# Shaping a minibinder against a Caulobacter DUF1493 protein

The starting design is a helical minibinder of 94 residues, lying against a DUF1493 family protein from an unclassified Caulobacter. All structures and outcomes here come from computation, and none has been measured.

Target sequence: MSREEARDRVVAKLRELTFLKDKPIADDTEVYADLAIDGDDLEDLALWMARTFGVDVSRAELGRFAPEAGKPALGWFGLRAYKSLTVADLLDAVETKRWPAR

Starting binder: SKKEKKVKEVKEEIPDISEEEAEYIYDFLVSNPEGAKKQVKKYERIAELKKEKIIQKGKKKGENLTLEEILELLAEETKGEGIDKMIIRLVLDN

Computed backbone of the complex, before any changes:
């Protein structure tokens, strides 16, 4: 599967999860900061990536890609930083067959 | 002191943080109010996206959620709403 074909499918899934029809989604679009995907929706995304592309999510630490639930101010001010996850990171995961580490 | 009182207010509004973390947040709000406003606006934008998602999920199921139901679901999604309001008040009051 080409990277462009994978992008089309990933973008369609992101629009399904967010109900955003017109917002531009590019490779540098951030899954949490731009699309507000965290919690159960992020888990759904990871599982869908596993089923659709064979991405290994067994080592995924999904909580690292969004602020801690109930304490978003800590992440906003850098006290308990979260890791950026972009569309490009998802496409890289399709190629390597591994969810981003850390 | 006035600072100690305000730091205690921050600590009381944010569950399970240390006195040192509360003081750091307070100092950031006071020393960099424009940066704090930017962070609040970023959170507000994310909360609006989550609110729209809740509304659209209800429409997809054929449900017209009441305002109370929307707010209840959003509060569950964004636990810490009291923290957000406190931060907004501190920024606006400075």
């Amino acid at each position: 599967m080409s990277r462009e074909e994978a992008r089309d499918r990933v973008v369609a899934k992101l629009r399904e999860l967010t109900f955003l029809k017109d917002k531009p989604i590019a490779d540098d679009t951030e899954v949490y900061a731009d699309l507000a995907i965290d919690g159960d929706d992020l888990e759904d995304l990871a599982l869908w990536m596993a089923r659709t592309f064979g991405v290994d999510v067994s080592r995924a630490e999904l909580g690292r890609f969004a602020p801690e639930a109930g304490k978003p101010a800590l992440g906003w001010f850098g006290l308990r930083a979260y890791k950026s996850l972009t569309v490009a990171d998802l496409l890289d995961a399709v190629e390597t067959k591994r969810w981003p580490a850390r | 002191s006035k600072k100690e009182k305000k730091v205690k207010e921050v600590k009381e509004e944010i569950p399970d943080i240390s006195e040192e973390e509360a003081e750091y947040i307070y100092d950031f709000l006071v020393s960099n109010p424009e940066g704090a406003k930017k962070q609040v606006k970023k959170y507000e934008r994310i909360a609006e996206l989550k609110k729209e998602k809740i509304i659209q999920k209800g429409k997809k199921k054929g449900e017209n959620l009441t305002l109370e139901e929307i707010l209840e679901l959003l509060a569950e999604e964004t636990k810490g709403e009291g923290i957000d309001k406190m931060i907004i008040r501190l920024v606006l009051d400075n």

Binder helix 2 rests on the target's hydrophobic Phe77 and Leu79. Helix 3 runs from target Trp76 past Ala36 to Phe19, pairing lysines with the acidic Asp38 and Asp41. Each step below makes several binder substitutions together in the best design so far.

## Step 1: glutamate in place of Ile17, methionine of Glu21, leucine of Phe28 and Tyr43

The original residues touch target Leu74, Leu79 and Arg80, Phe77, and Pro72 and Trp76, respectively. The predicted effect is strongly negative. No reliable pose emerges, perhaps because a salt bridge and several hydrophobic contacts are disturbed together.

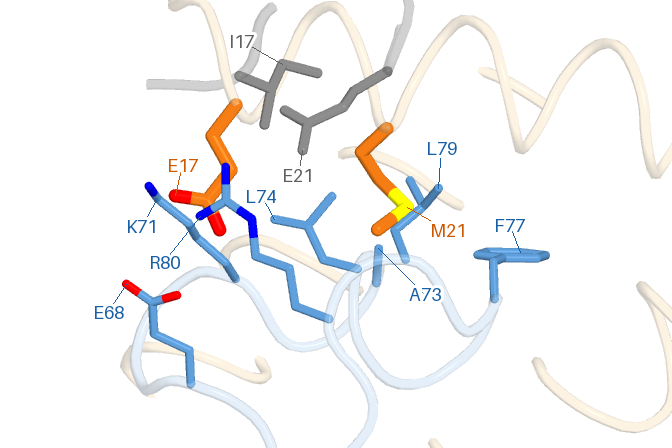
Methionine in place of Glu21 and glutamate in place of Ile17, overlaid on the earlier pose near target Leu74, Leu79 and Arg80, with old side chains gray, new ones orange and target residues blue. Dashes in these pictures mark polar contacts in a single prediction; the discussion ignores those that don't recur across predictions.

## Step 2: isoleucine in place of Tyr24, tryptophan of Phe28, tyrosine of Gln39 and Gly80

Tyr24 and Gln39 hydrogen-bond to the target backbone at Phe77 and Trp76, while Phe28 meets Phe77 and Gly80 grazes Gly70. The combination is expected to reduce affinity. Its placement is uncertain, but isoleucine's side chain cannot supply the hydrogen bond.

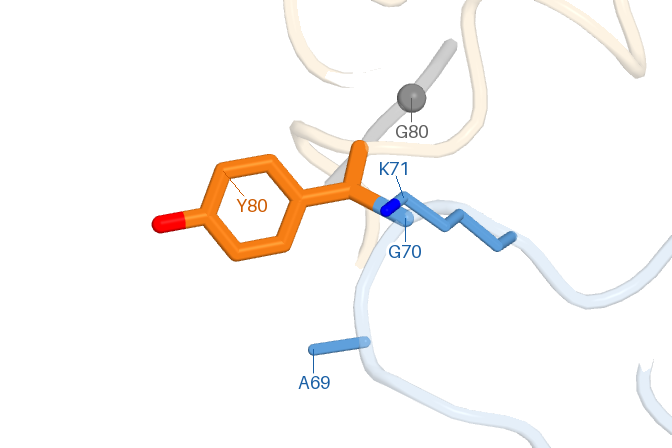
Tyrosine in place of Gly80, near target Gly70 and Lys71.

## Step 3: alanine in place of Asp16, leucine of Ile25, glutamine of Phe28, arginine of Lys53

Asp16 brushes target Lys71, Ile25 and Phe28 cover Leu79 and Phe77, and Lys53 meets Phe19 and Asp41. The modelled interface deteriorates. With no dependable pose, the polar replacement for Phe28 is only a suspect.

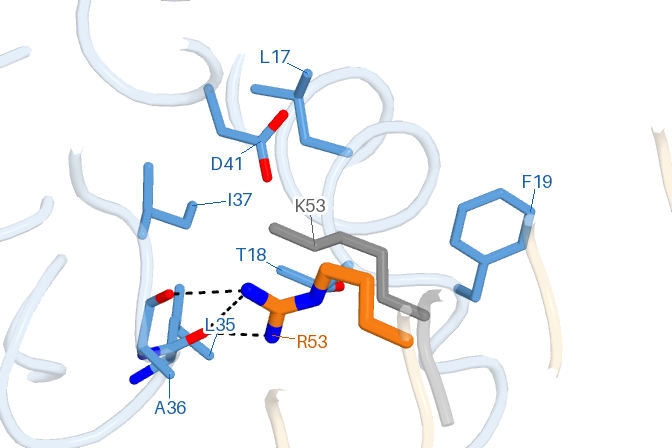
Arginine in place of Lys53, near target Phe19 and Asp41.

## Step 4: valine in place of Leu29, methionine of Tyr43, tyrosine of Gln56

These positions contact target Phe77, Pro72 and Trp76, and Phe19, respectively. The change is predicted to destabilize the complex. No trustworthy pose is available to explain why.

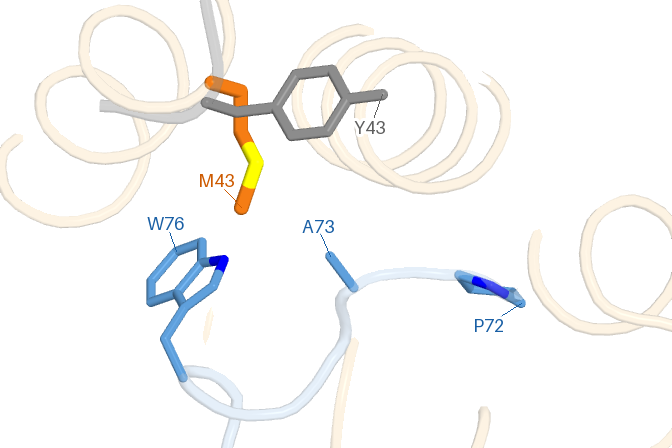
Methionine in place of Tyr43, near target Pro72 and Trp76.

## Step 5: tyrosine in place of Phe28, arginine of Lys42, isoleucine of Leu49, proline of Lys53

Phe28 meets target Phe77, Lys42 skims Ala33 and Tyr82, Leu49 nestles against Leu20, Leu35 and Ala36, and Lys53 pairs with Asp41. The set is predicted to be very damaging. The pose is unresolved, though proline removes a charge and probably distorts helix 3.

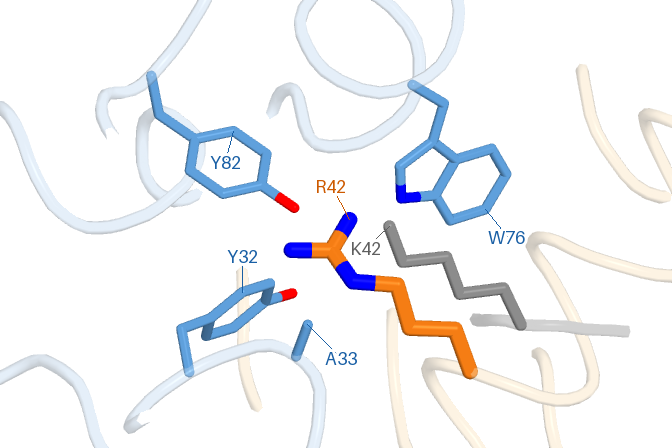
Arginine in place of Lys42, overlaid on the earlier pose near target Ala33 and Tyr82.

## Step 6: lysine in place of Glu21 and Gln39, glutamine of Leu49, proline of Asp84

Glu21 pairs with target Arg80, Gln39 bonds to Trp76 and Leu49 covers the Leu35 patch; Asp84 has no steady partner. Predicted affinity falls sharply, and no convincing pose remains. Lys21 may repel Arg80, and glutamine suits a hydrophobic patch poorly.

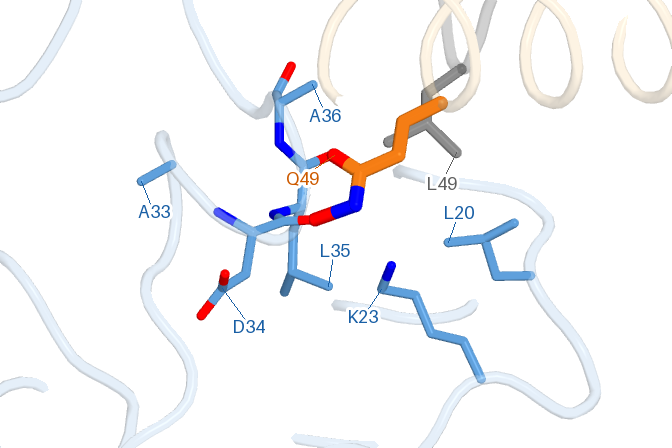
Glutamine in place of Leu49, near target Leu20, Leu35 and Ala36.

## Step 7: histidine in place of Tyr24, alanine of Gly35, threonine of Lys57, glutamate of Asp84

Tyr24 engages target Phe77 and Leu79, and Lys57 engages Phe19 and Asp41. Gly35 and Asp84 make no lasting contact. The modelled interface improves greatly, and this becomes the best design so far.

The binder shifts. Glu84 reaches target Pro72, Ala73 and Phe77 and hydrogen-bonds to the backbone of Ala73 and Leu74. His24 preserves tyrosine's contacts, Ala35 grazes Trp76, and Thr57 gives up the salt bridge. Binder Phe28, Leu29 and Gln39 gain contacts with Trp76 as Tyr43 leaves it. Glutamate's extra reach plausibly helps, although no substitution is tested alone.

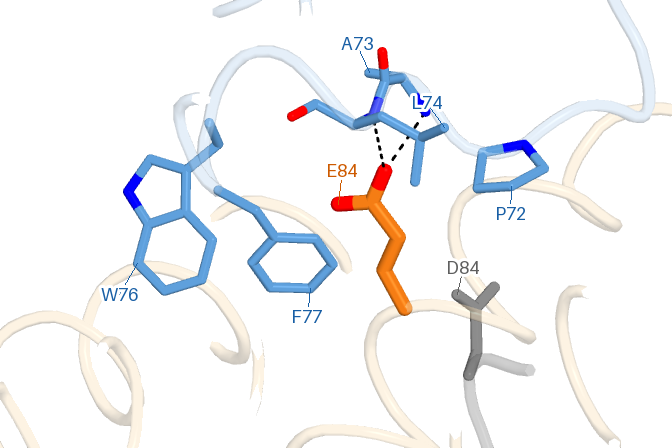
Glutamate in place of Asp84, near target Pro72, Ala73, Leu74 and Phe77.

## Step 8: alanine in place of Ile25, isoleucine of Gly80 and Leu90, leucine of Lys85

Ile25 lies on target Phe77 and Leu79, Gly80 skims the Gly70 loop, and the others lack steady contacts. A large loss of affinity is expected. Ala25 hardly reaches Phe77, Ile80 meets Pro67 and Ala73, and the shifted binder loses its Arg80 salt bridge and His24 hydrogen bond. Helix 2 seems to loosen.

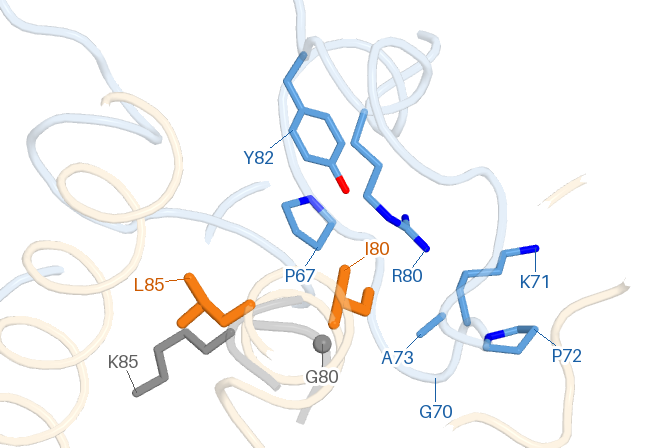
Isoleucine in place of Gly80 and leucine in place of Lys85, near target Pro67, Ala73 and Arg80.

## Step 9: leucine in place of Tyr43, arginine of Lys53, lysine of Thr57

Tyr43 now only brushes target Tyr32, Lys53 meets Phe19 and Asp41, and Thr57 grazes Phe19. The substitutions are predicted to be advantageous and are carried forward.

Arg53 keeps the Asp41 salt bridge, reaches Thr18 and hydrogen-bonds to the backbone of target Leu35 and Ala36, as its branched guanidinium group allows. Lys57 restores a second bridge to Asp41, while Leu43 has no steady contact. These gains apparently outweigh Glu84's loss of Pro72 and Leu74. Arginine also appears in step 3, so its companions evidently matter.

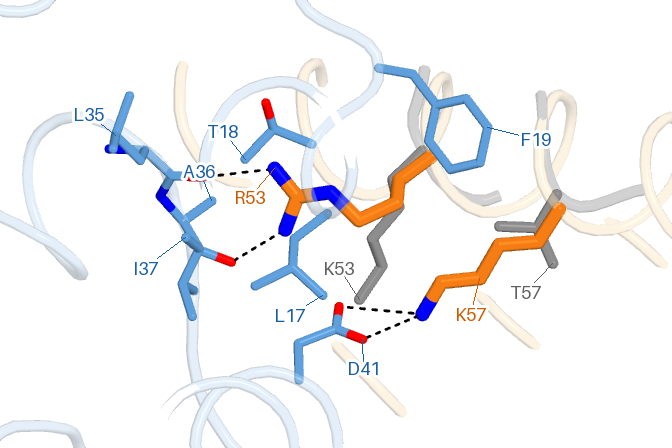
Arginine in place of Lys53 and lysine in place of Thr57, near target Phe19, Leu35, Ala36 and Asp41.

## Step 10: valine in place of Leu29, proline of Gln39, methionine of Leu90

Leu29 covers target Trp76 and Phe77, Gln39 hydrogen-bonds to Trp76, and Leu90 has no steady partner. The modelled interface deteriorates markedly. Val29 loses both rings and Pro39 touches Trp76 without bonding, which probably weakens the hold on this aromatic pair.

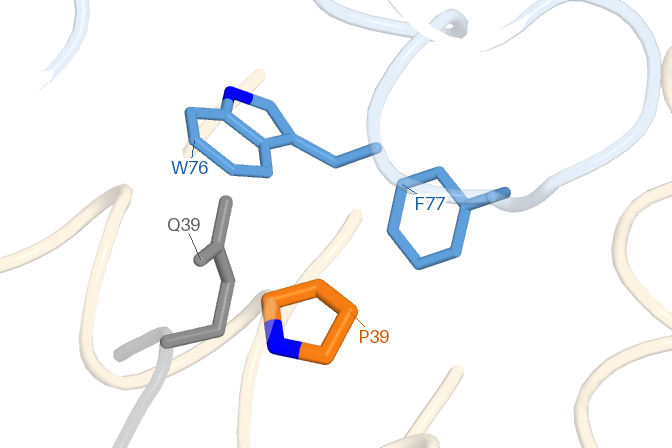
Proline in place of Gln39, near target Trp76 and Phe77.

## Step 11: phenylalanine in place of Ile25, lysine of Arg53, asparagine of Gln56, glutamate of Lys57

Ile25 touches target Phe77 and Leu79. The other three line Phe19, with both basic residues bridging to Asp41. This is predicted to destabilize the complex severely. Phe25 loses Leu79, Lys53 lacks arginine's backbone bonds, and Glu57 cannot pair with Asp41. Asn56's new bond to the Phe19 backbone seemingly cannot compensate.

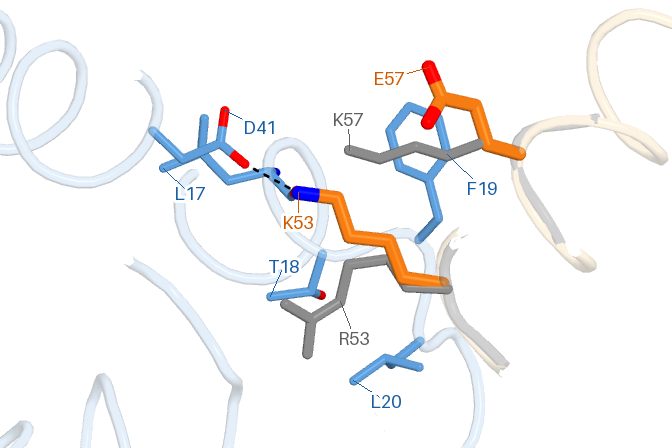
Lysine in place of Arg53 and glutamate in place of Lys57, near target Phe19 and Asp41, with the old binder overlaid on the new pose.

## Step 12: leucine in place of Val10, tyrosine of His24 and Phe28, proline of Gly80

His24 bonds to the target's Phe77 backbone, Phe28 spans Trp76 and Phe77, and Gly80 skims Gly70; Val10 lacks steady contact. The predicted effect is heavily negative. Tyr24 touches Phe77 without the bond, Tyr28 retains only Trp76, and Pro80 meets Pro67. The larger rings may fit this pose poorly.

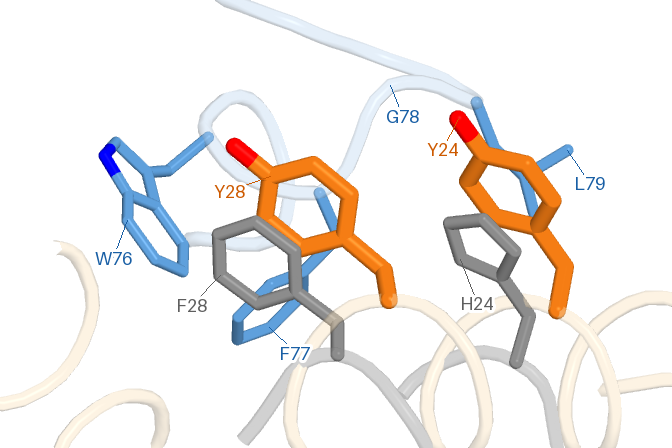
Tyrosine in place of His24 and Phe28, near target Trp76, Phe77 and Leu79.

## Step 13: serine in place of Phe28, valine of Leu49, leucine of Lys57, alanine of Lys79

These residues engage target Trp76 and Phe77, the Leu35 patch, Phe19 and Asp41, and Gly70, respectively. The set is expected to reduce affinity substantially. Ser28 scarcely touches the target, Val49 loses Leu20, Leu57 loses Asp41 and Ala79 loses Gly70. The likely cause is thinner contact throughout.

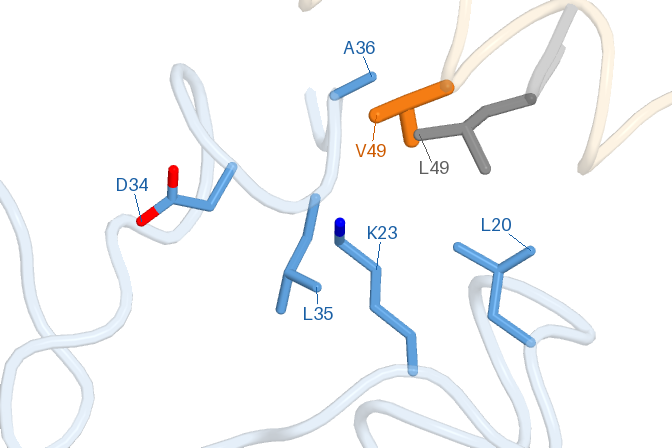
Valine in place of Leu49, near target Leu20, Leu35 and Ala36.

## Step 14: aspartate in place of Glu19, proline of Gln39, methionine of Gly82

Only Gln39 has a steady partner, target Trp76. The change is predicted to be highly damaging. Proline again forfeits the hydrogen bond, and binder Phe28, Leu29 and Ile88 lose Trp76. Together with step 10, this suggests that glutamine helps organize the contacts around that ring.

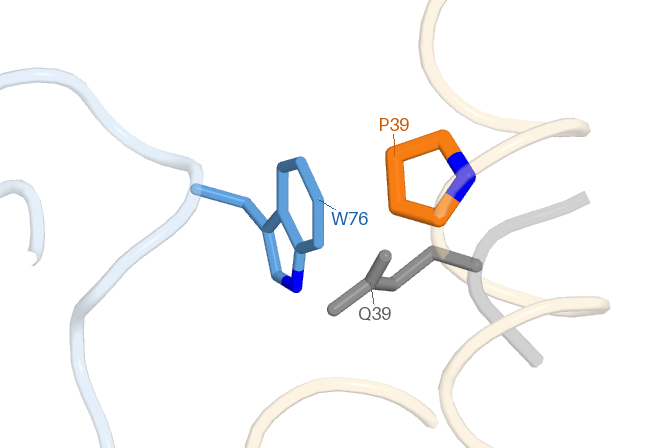
Proline in place of Gln39, beside target Trp76.

## Step 15: aspartate in place of Glu34 and Glu81, lysine of Arg53, arginine of Lys57

Arg53 and Lys57 share target Asp41, Glu81 hydrogen-bonds to Tyr32, and Glu34 has no steady contact. Although every charge is conserved, predicted affinity drops steeply. No reliable pose shows why, but side-chain length and shape presumably matter too.

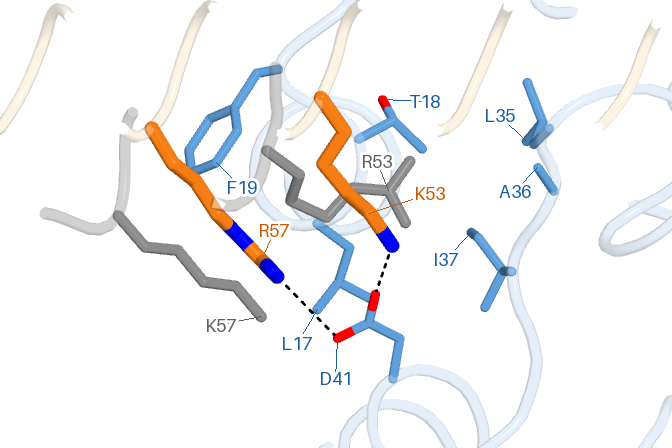
Lysine in place of Arg53 and arginine in place of Lys57, near target Phe19, Ala36 and Asp41.

## Step 16: methionine in place of Ile14, aspartate of Leu49, tyrosine of Gly80

Ile14 touches target Pro72 and Leu74, Leu49 covers the Leu35 patch, and Gly80 skims Gly70. The predicted effect is severely negative, leaving the pose uncertain. Burying aspartate against hydrophobic residues is probably costly.

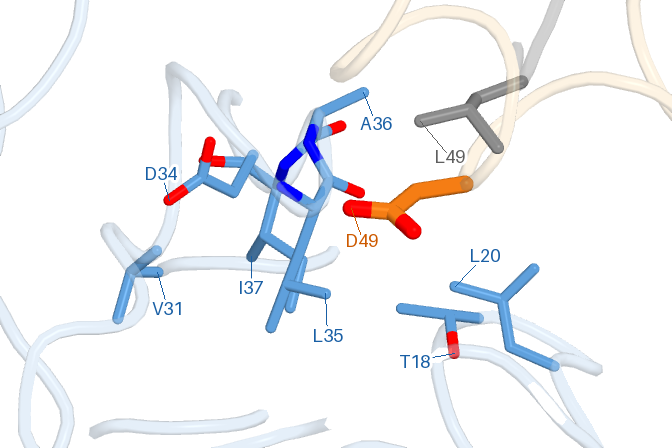
Aspartate in place of Leu49, overlaid on the earlier pose near target Leu20, Leu35 and Ala36.

## Step 17: leucine in place of Phe28, glutamate of Lys42, isoleucine of Lys57

Phe28 spans target Trp76 and Phe77, Lys42 brushes Ala33, and Lys57 meets Phe19 and Asp41. The modelled interface deteriorates sharply. Leu28 makes only glancing contacts, Glu42 still brushes Ala33, and Ile57 loses Asp41. Helix 2 also loses its bonds to Phe77 and Arg80, suggesting that the aromatic ring helps seat it.

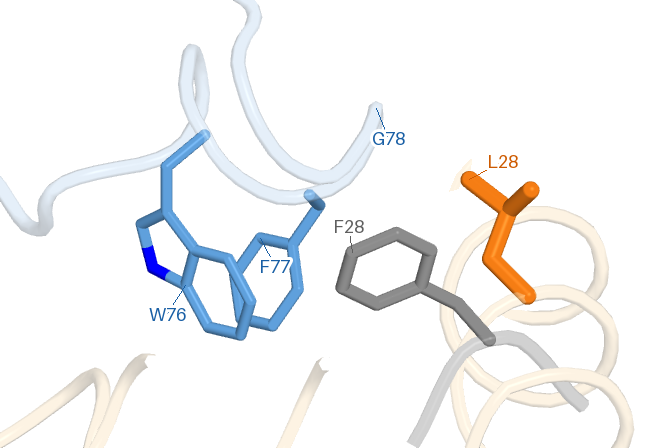
Leucine in place of Phe28, near target Trp76 and Phe77.

## What the target wants

The best design is that of step 9, with a confidently modelled interface that is predicted to be far better than the starting one. It carries His24, Ala35, Leu43, Arg53 and Glu84, with Lys57 restored.

Final binder: SKKEKKVKEVKEEIPDISEEEAEHIYDFLVSNPEAAKKQVKKLERIAELKKERIIQKGKKKGENLTLEEILELLAEETKGEGIEKMIIRLVLDN

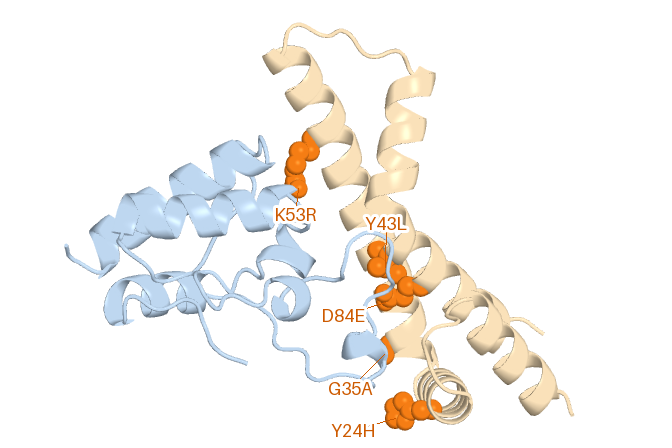
The final complex, with the target pale blue, the binder pale orange and side chains that differ from the start as orange spheres.

Because substitutions come in groups, individual preferences remain inferences. Around target Trp76, Phe77 and Leu79, the predictions favor hydrophobic cover from binder Ile25, Phe28 and Leu29, edged by hydrogen bonds from His24 and Gln39. They also favor Glu21 opposite target Arg80 and a long acidic side chain at 84 reaching the Ala73 backbone. On helix 3, they favor Leu49 against target Leu20, Leu35 and Ala36, with Arg53 and Lys57 lying along Phe19 and pairing with Asp41.

The predictions disfavor shrinking these hydrophobic residues, polar groups at 49, charge reversals at 21 or 57, and proline within helix 3. Every variant that replaces Phe28, Leu49 or Gly80 fares worse, so those residues are best retained.